Designing a minibinder against phosphopantetheine adenylyltransferase

A phenylalanine on a β-strand is the most distinctive residue of this site on phosphopantetheine adenylyltransferase from Methanosarcinaceae. The site also takes in an aspartate-rich stretch of loops and a helical surface. The binder was a 63-residue miniprotein. All structures and binding outcomes here were predicted by computation, and none was measured.

Target sequence: MVKVVLGGTFEYLHAGHSRLIDKAFLILKESGGGCVHIGLTSDEMAGKKNHAVSEYSVRKNELEKYTAALIEKNGLSKDCCFISKLDDPIGPAAAGDYDYIVVSPETRKGAEKINQIRRDSGLKEIRICEVDFVMADDKIPISSTRIYNGEIDKNGRVQR

Starting binder: NVEHRAEEMINLGIKEEGGREIYIVTYDDRGVQRRLEFPRPRDMVRTYREVYEMLAEQAAAAQ

Co-folded model of the target and the binder:
């Protein structure tokens, strides 16, 4: 049984977020089952972004819709995904039992910090699985800030 | 799930004070929020695991 962890704000659940989440559930499927733990940033933590974000309950509802569809698509157990509020970047991954952490290039440094804390505490490191950025049509990575500013849509289509 | 419930009741954190990191465990003890601070990460990790076991036992006993 494998345990996969990832975290984020997931505002505008865009194609870059989808790649992260899809990878987590692919690991589960290829390992013959387990669970995915998603740390969803609190409103306080999310409010440190360069743009406004939806409230935690709204972001959680959208994430639950996406993960429920993905669980069904992959034939996984209905109870294989847990979403918890994240109040700090290190989250439970710094101390809990996890096998994989899924990151983007932007969030890899956070996973490296988590493994530093684990090493300093005598714990086994978590395997870091980095997915590539998803590029918008203009060959610049999709990001929530770009969507908020009206540069691109959730799928990376450039807006005029 | 007793283990997931315990995990949801604990939060870990780091803050910086005076150029040094402070490691934090917060948890919900039967409706009362508790907070512990440590100068070293291993103390935070040990405390997390101890609190996790305590909360898991409480959740199991409440069944």
């Amino acid at each position: 049984m494998v345990k996969v962890v990832l975290g984020g704000t997931f505002e505008y659940l865009h194609a870059g977020h989808s790649r992260l989440i899809d990878k987590a559930f692919l690991i589960l499927k290829e390992s013959g089952g387990g669970c995915v733990h998603i740390g969803l940033t609190s409103d306080e933590m999310a409010g440190k972004k360069n743009h406004a974000v939806s409230e935690y309950s709204v972001r959680k509802n959208e994430l639950e819709k996406y993960t429920a569809a993905l669980i069904e698509k992959n034939g996984l157990s209905k109870d294989c995904c847990f979403i918890s509020k994240l109040d700090d970047p290190i989250g439970p991954a710094a101390a809990g039992d996890y096998d994989y952490i899924v990151v983007s290039p932007e969030t890899r440094k956070g996973a490296e910090k988590i493994n530093q804390i684990r090493r300093d505490s005598g714990l086994k490191e978590i395997r870091i699985c980095e997915v590539d950025f998803v590029m918008a049509d203009d060959k610049i990575p999709i990001s929530s800030t770009r969507i908020y500013n009206g540069e691109i849509d959730k799928n990376g289509r450039v807006q005029r | 799930n007793v283990e997931h419930r315990a995990e949801e009741m604990i939060n870990l954190g780091i803050k910086e004070e005076g150029g040094r990191e402070i490691y934090i465990v917060t948890y919900d003890d039967r409706g009362v929020q508790r907070r512990l601070e440590f100068p070293r990460p291993r103390d935070m990790v040990r405390t997390y695991r101890e609190v996790y076991e305590m909360l898991a036992e409480q959740a199991a006993a409440a069944q």

In the starting binder, H4 on helix 1 lay against that phenylalanine, target F82, and E7 hydrogen-bonded to target H37 and Y98. Strand 1 ran along target D88 to G91, strand 2 met target K113 and I117, and helix 2 covered target A95, D97, S121 and L123. Substitutions always refer to the binder. Each variant was compared with the baseline, the best design so far, and only improvements were carried forward.

1. When E21K/R49K was applied, binding was predicted to weaken. Binder E21 had formed a salt bridge with target K113, whereas lysine found no lasting partner. Binder R49 had paired with target D97 and hydrogen-bonded to the A95 backbone, but the shorter lysine only grazed target A95 and L123. Binder R42 also lost its backbone bond to target S121, while P41 gained contact with target D120. Either broken salt bridge could explain the decline.

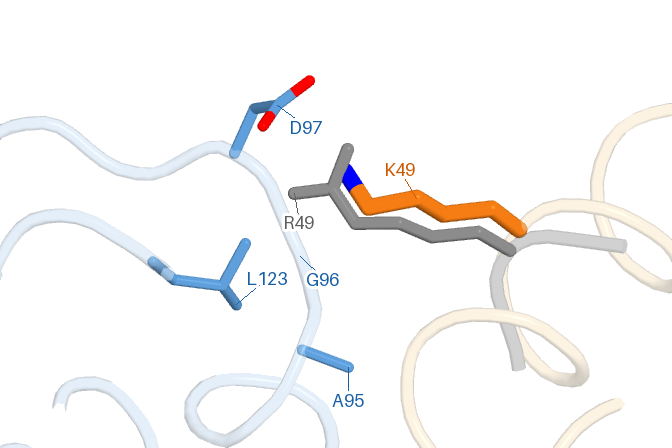
R49K is shown with target A95, G96, D97 and L123, with the old side chain gray, the new one orange and target residues blue. Here and below, any dashes link polar atoms that lie close in one sampled model; a bond that most other predictions lack is treated as absent in the text.

2. Once V45D/Y48L was made, the modelled interaction was severely undermined. On helix 2, V45 had nestled among target A95, S121 and L123, and Y48 had leaned on target A95. The variant could not be placed reliably. Burying a carboxylate in that largely nonpolar patch was probably costly, though losing the aromatic ring may have contributed.

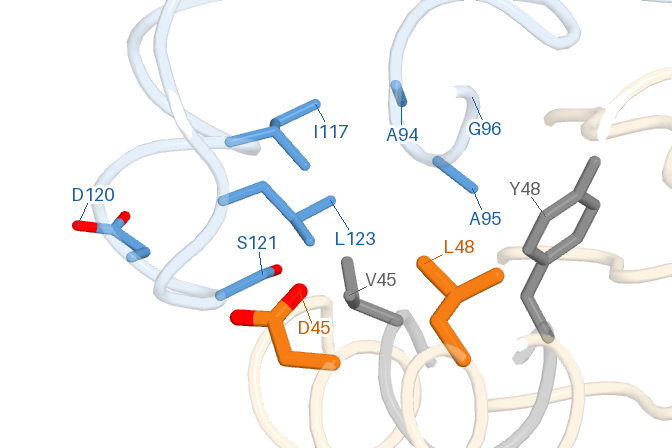
V45D and Y48L are shown near target A95, I117, S121 and L123.

3. L12K/R42I probably left the binder holding the target far less tightly, according to the prediction. L12 on strand 1 had covered target I90 and G91, and R42 on helix 2 had rested on target S121, with a backbone hydrogen bond. No dependable arrangement emerged, so a penalty for putting charge beside target I90 is only an inference.

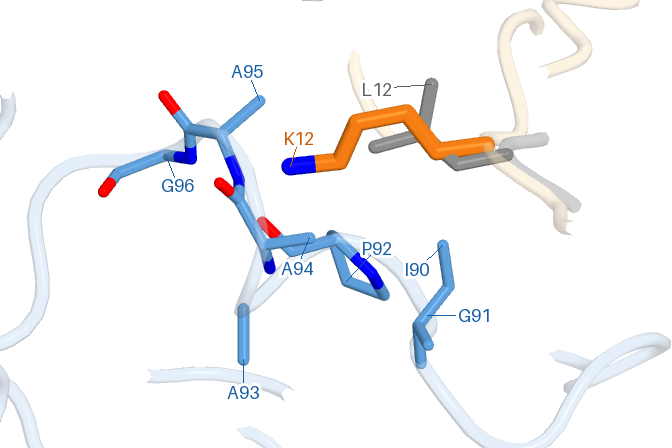
L12K, laid onto the earlier design's pose, is shown beside target I90 through G96.

4. After N1T/I14M/V45L, the binder was expected to bind much more loosely. Its terminal N1 had merely brushed target F82, but I14 had touched target I90 and made a backbone hydrogen bond to D88. The new geometry was uncertain. Longer side chains at binder positions 14 and 45 may have crowded surfaces that already fitted closely.

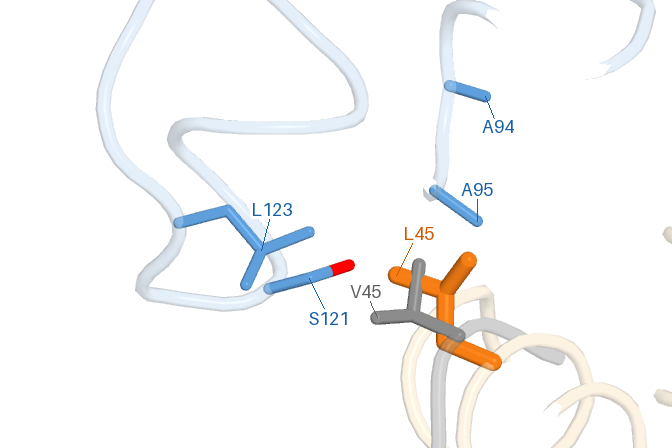
V45L is shown with target A94, A95, S121 and L123.

5. Predicted binding by the P41I/Y48W variant trailed far behind that of the baseline. On helix 2, P41 had made a backbone hydrogen bond to target S121, and Y48 had met target A95. Both substitutions added bulk, which may have lifted the helix away, but the complex was too poorly defined to tell.

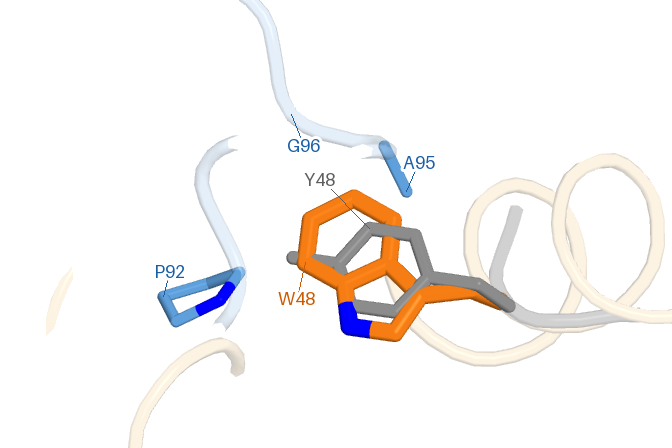
Y48W is shown with target P92, A95 and G96.

6. When N11Q/L12A was applied, the computed binding strengthened. On strand 1, N11 had scarcely reached target K85 and D87. Glutamine, one methylene longer, hydrogen-bonded to the backbone of both and lay against D87. Alanine only skimmed target D88, I90 and G91, and binder M44 lost its contact with I90. The new hydrogen bonds plausibly outweighed the lost packing, although neither substitution was tried alone. This variant became the baseline.

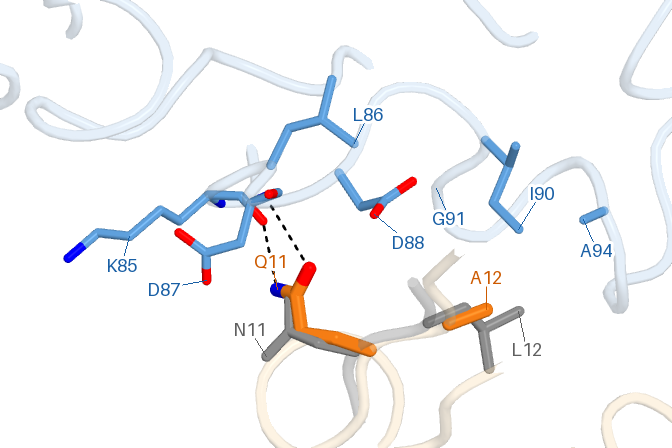
N11Q and L12A are shown with target K85, D87, D88, I90 and G91.

7. Once I14K/Y23Q was made, the predicted interaction was badly undermined. Binder I14 had lain against target I90, and Y23 on strand 2 against target I117. The variant had no trustworthy placement, perhaps because polar side chains made poor partners for these isoleucines.

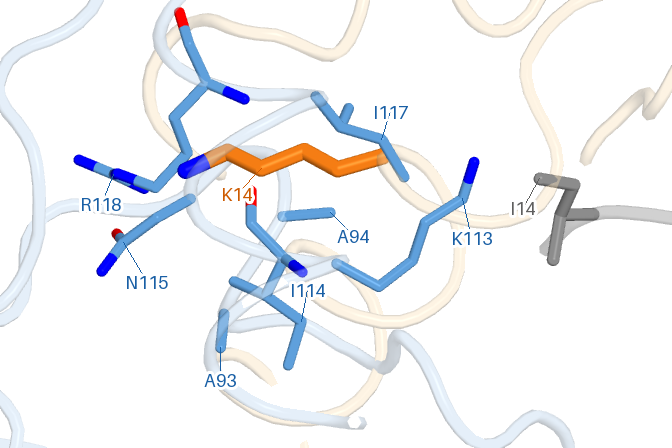
I14K, laid onto the earlier design's pose, is shown near target A94, K113, I114, I117 and R118.

8. Y23W/R42L probably left binding much weaker, as modelled. Binder Y23 had contacted target I117, and binder R42 target S121, but their replacements could not be located with confidence. Tryptophan may have been too large, or leucine ill suited to the polar surroundings of the serine.

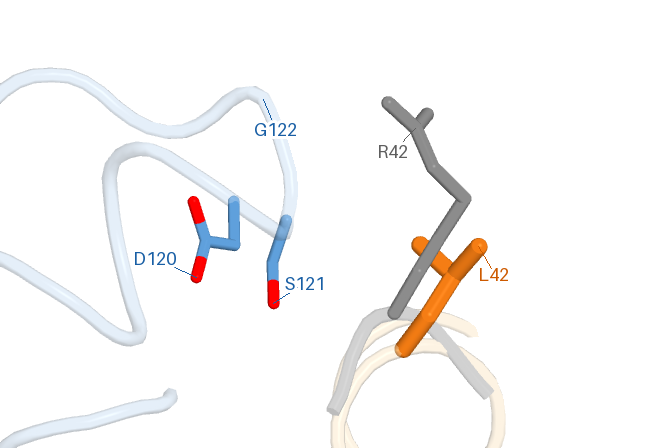
R42L is shown with target D120, S121 and G122.

9. After P41R/R49L, the binder was predicted to bind far more loosely. Binder P41 had bonded to target S121, and R49 had held target D97 and the A95 backbone, despite lying near the like charge of target R118. No clear binding mode remained. Leucine could supply neither of arginine's polar interactions, and a large residue at position 41 may have added to the cost.

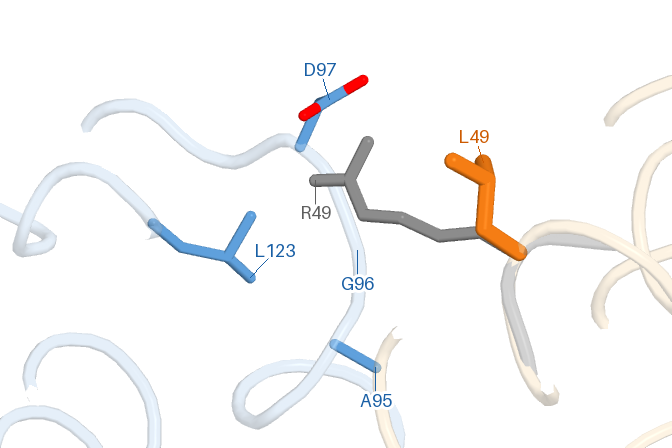
R49L, laid onto the earlier design's pose, is shown with target A95, G96, D97 and L123.

10. Computed binding by the H4F/Y48I variant fell far short of the baseline's. Binder H4 had rested against target F82, and Y48 had spanned target P92 and A95. Phenylalanine might have seemed a natural partner for F82, yet the variant found no convincing position. A shorter, β-branched residue at 48 may have been the problem, but the two effects could not be separated.

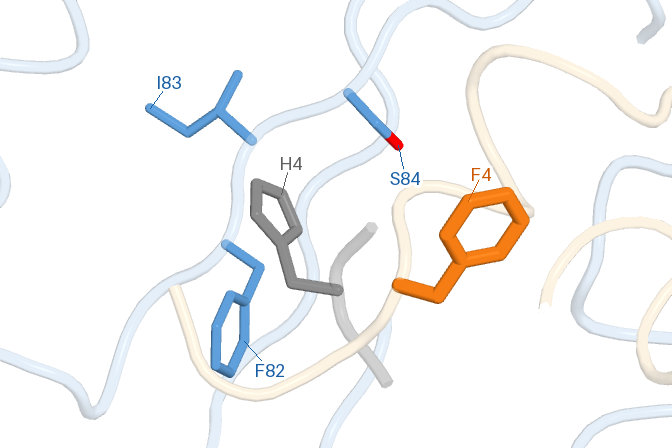
H4F is shown with target F82, I83 and S84.

11. When E7R/A12E was applied, binding was expected to weaken sharply. Binder E7 had hydrogen-bonded to target H37 and Y98, while A12 had lightly touched the loop around target I90. The new contacts were unresolved. Arginine may have been too long or been repelled by target K3, and glutamate brought charge to a mostly nonpolar spot.

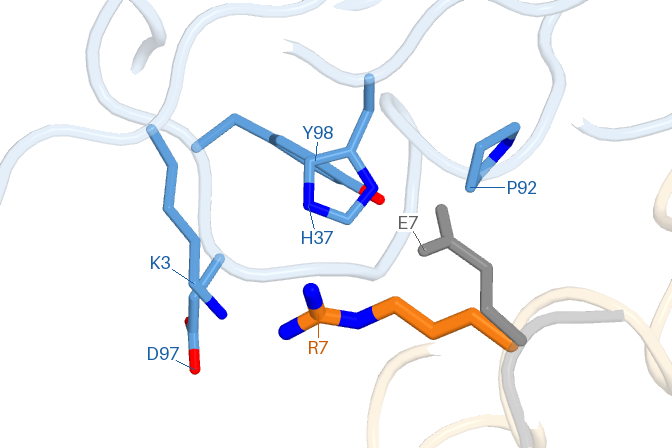
E7R, laid onto the earlier design's pose, is shown with target K3, H37, P92, D97 and Y98.

12. Once P41A/Y52F/E53A was made, the modelled interaction was strengthened. Binder A41 kept proline's backbone hydrogen bond to target S121, and positions 52 and 53, farther along helix 2, had no persistent target contact before or after. The contacts did not explain the gain. All three substitutions were carried forward.

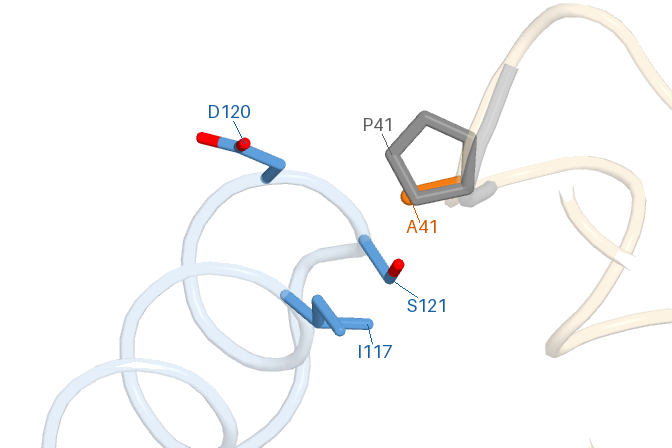
P41A is shown with target I117, D120 and S121.

13. E7L/L36K probably left the binder gripping the target more tightly, by the prediction. Binder position 7 traded its hydrogen bonds to target H37 and Y98 for nonpolar contact with target H37 and F82. Binder E8 also settled against F82, while N1 left it. Position 36, on strand 3, made no stable target contact in either form. Leucine against the aromatic rings was thus the likelier cause, though it was not isolated. Both substitutions entered the baseline.

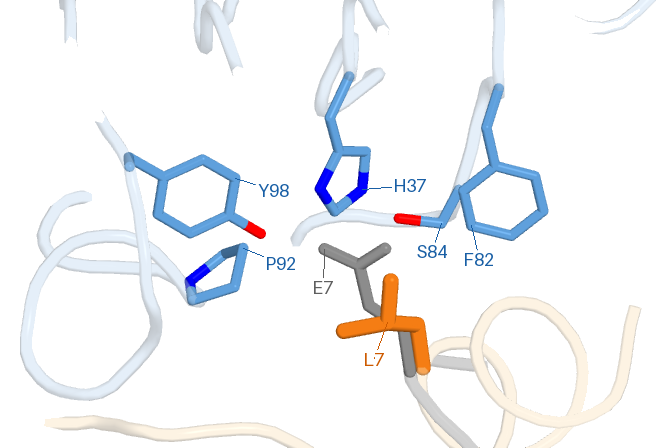
E7L is shown with target H37, F82, S84, P92 and Y98.

14. After A12Q/G13H/R49S, the binder was computed to bind much more loosely. In the baseline, binder A12 sat against target I90, G13 grazed target D88 and I90, and R49 held target A95 and D97. The variant's orientation was uncertain. Added bulk on strand 1 and removal of the arginine were both plausible causes.

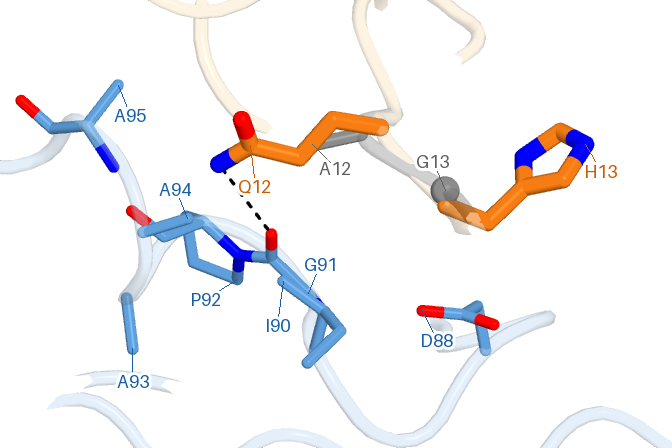
A12Q and G13H are shown with target D88 and I90 through A95.

15. Predicted binding by the E3D/A12E variant trailed that of the baseline. On helix 1, shortening E3 broke its salt bridge with target K3. Binder E12 reached beyond target I90 to G91, P92, A94 and A95, hydrogen-bonding to the backbone of the last two. Binder R49 gained contact with target L123 but came near target R118. The extra contacts apparently did not repay the lost salt bridge, the repulsion or the cost of stripping water from a carboxylate.

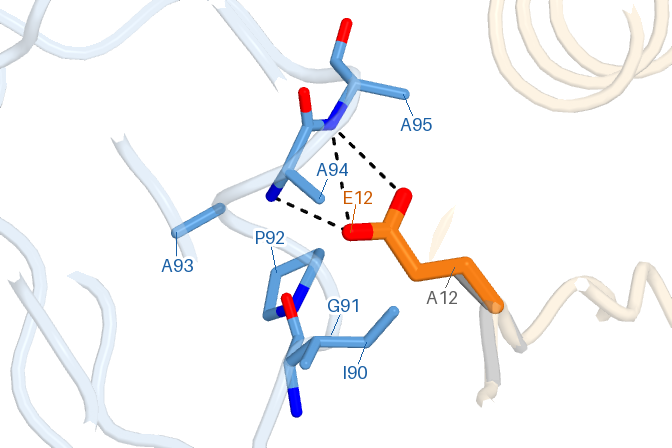
A12E is shown with target I90 through A95.

16. When E21D/Y23L was applied, the modelled binding weakened greatly. On strand 2, E21 had paired with target K113, and Y23 had covered target I117. Aspartate kept the charge and leucine offered a nonpolar surface, but both may have been too short. The variant gave no reliable structure to confirm this.

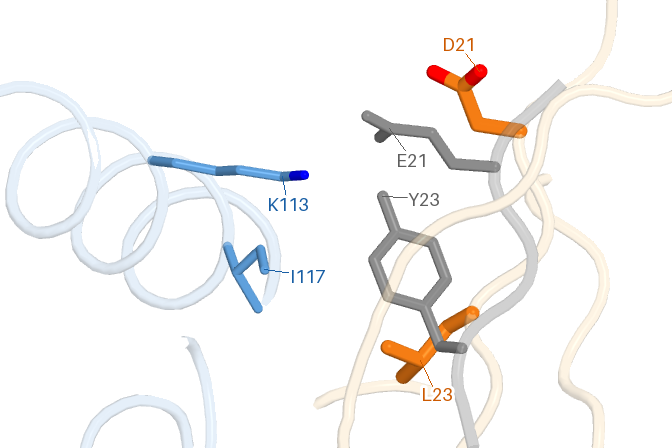
E21D and Y23L are shown with target K113 and I117.

17. Once Q11V/R49T was made, the predicted interaction was heavily undermined. Binder V11 lost glutamine's hydrogen bonds to the backbone of target K85 and D87, and only brushed D87 and D88. Binder T49 kept none of arginine's hold on target A95 and D97. Both sites seemed to need a long polar side chain.

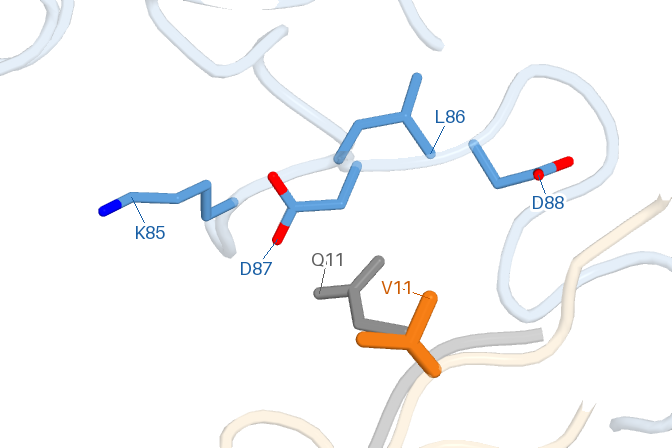
Q11V is shown with target K85, L86, D87 and D88.

The best design was variant 13, which carried E7L/N11Q/L12A/L36K/P41A/Y52F/E53A. It was predicted to bind far better than the starting binder, with a confidently modelled interface.

Final binder: NVEHRALEMIQAGIKEEGGREIYIVTYDDRGVQRRKEFPRARDMVRTYREVFAMLAEQAAAAQ

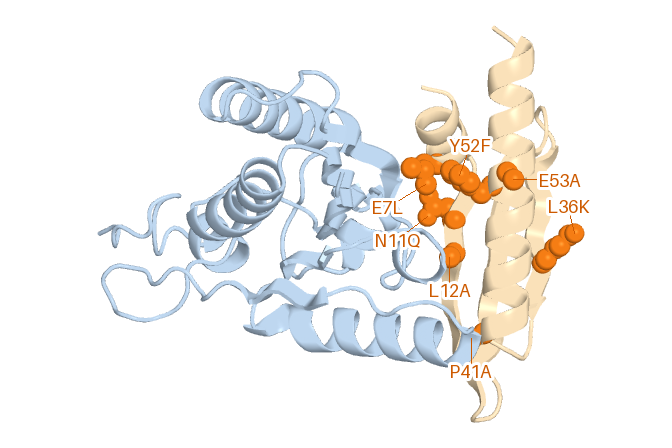
The final complex is shown with the target pale blue, the binder pale orange and side chains that differ from the start as orange spheres.

The predictions favored a binder that combined close nonpolar fits with long polar side chains. On helix 1, that meant L7 against target H37 and F82, H4 and E8 also on F82, and E3 paired with target K3. On the strands, it meant Q11 reaching the backbone of target K85 and D87, a small A12 and a hydrophobic I14 on target I90, E21 opposite target K113, and Y23 over target I117. On helix 2, it meant a compact A41 and R42 at target S121, V45 and Y48 around target A95, and R49 bridging to target D97.

The predictions disfavored shortened salt-bridge partners, charge at binder positions 12, 14 and 45, and added bulk at 41. Every variant that replaced binder Y23, R42, V45, Y48 or R49 also fared worse. Because substitutions always came in groups, these preferences for individual positions remain inferences.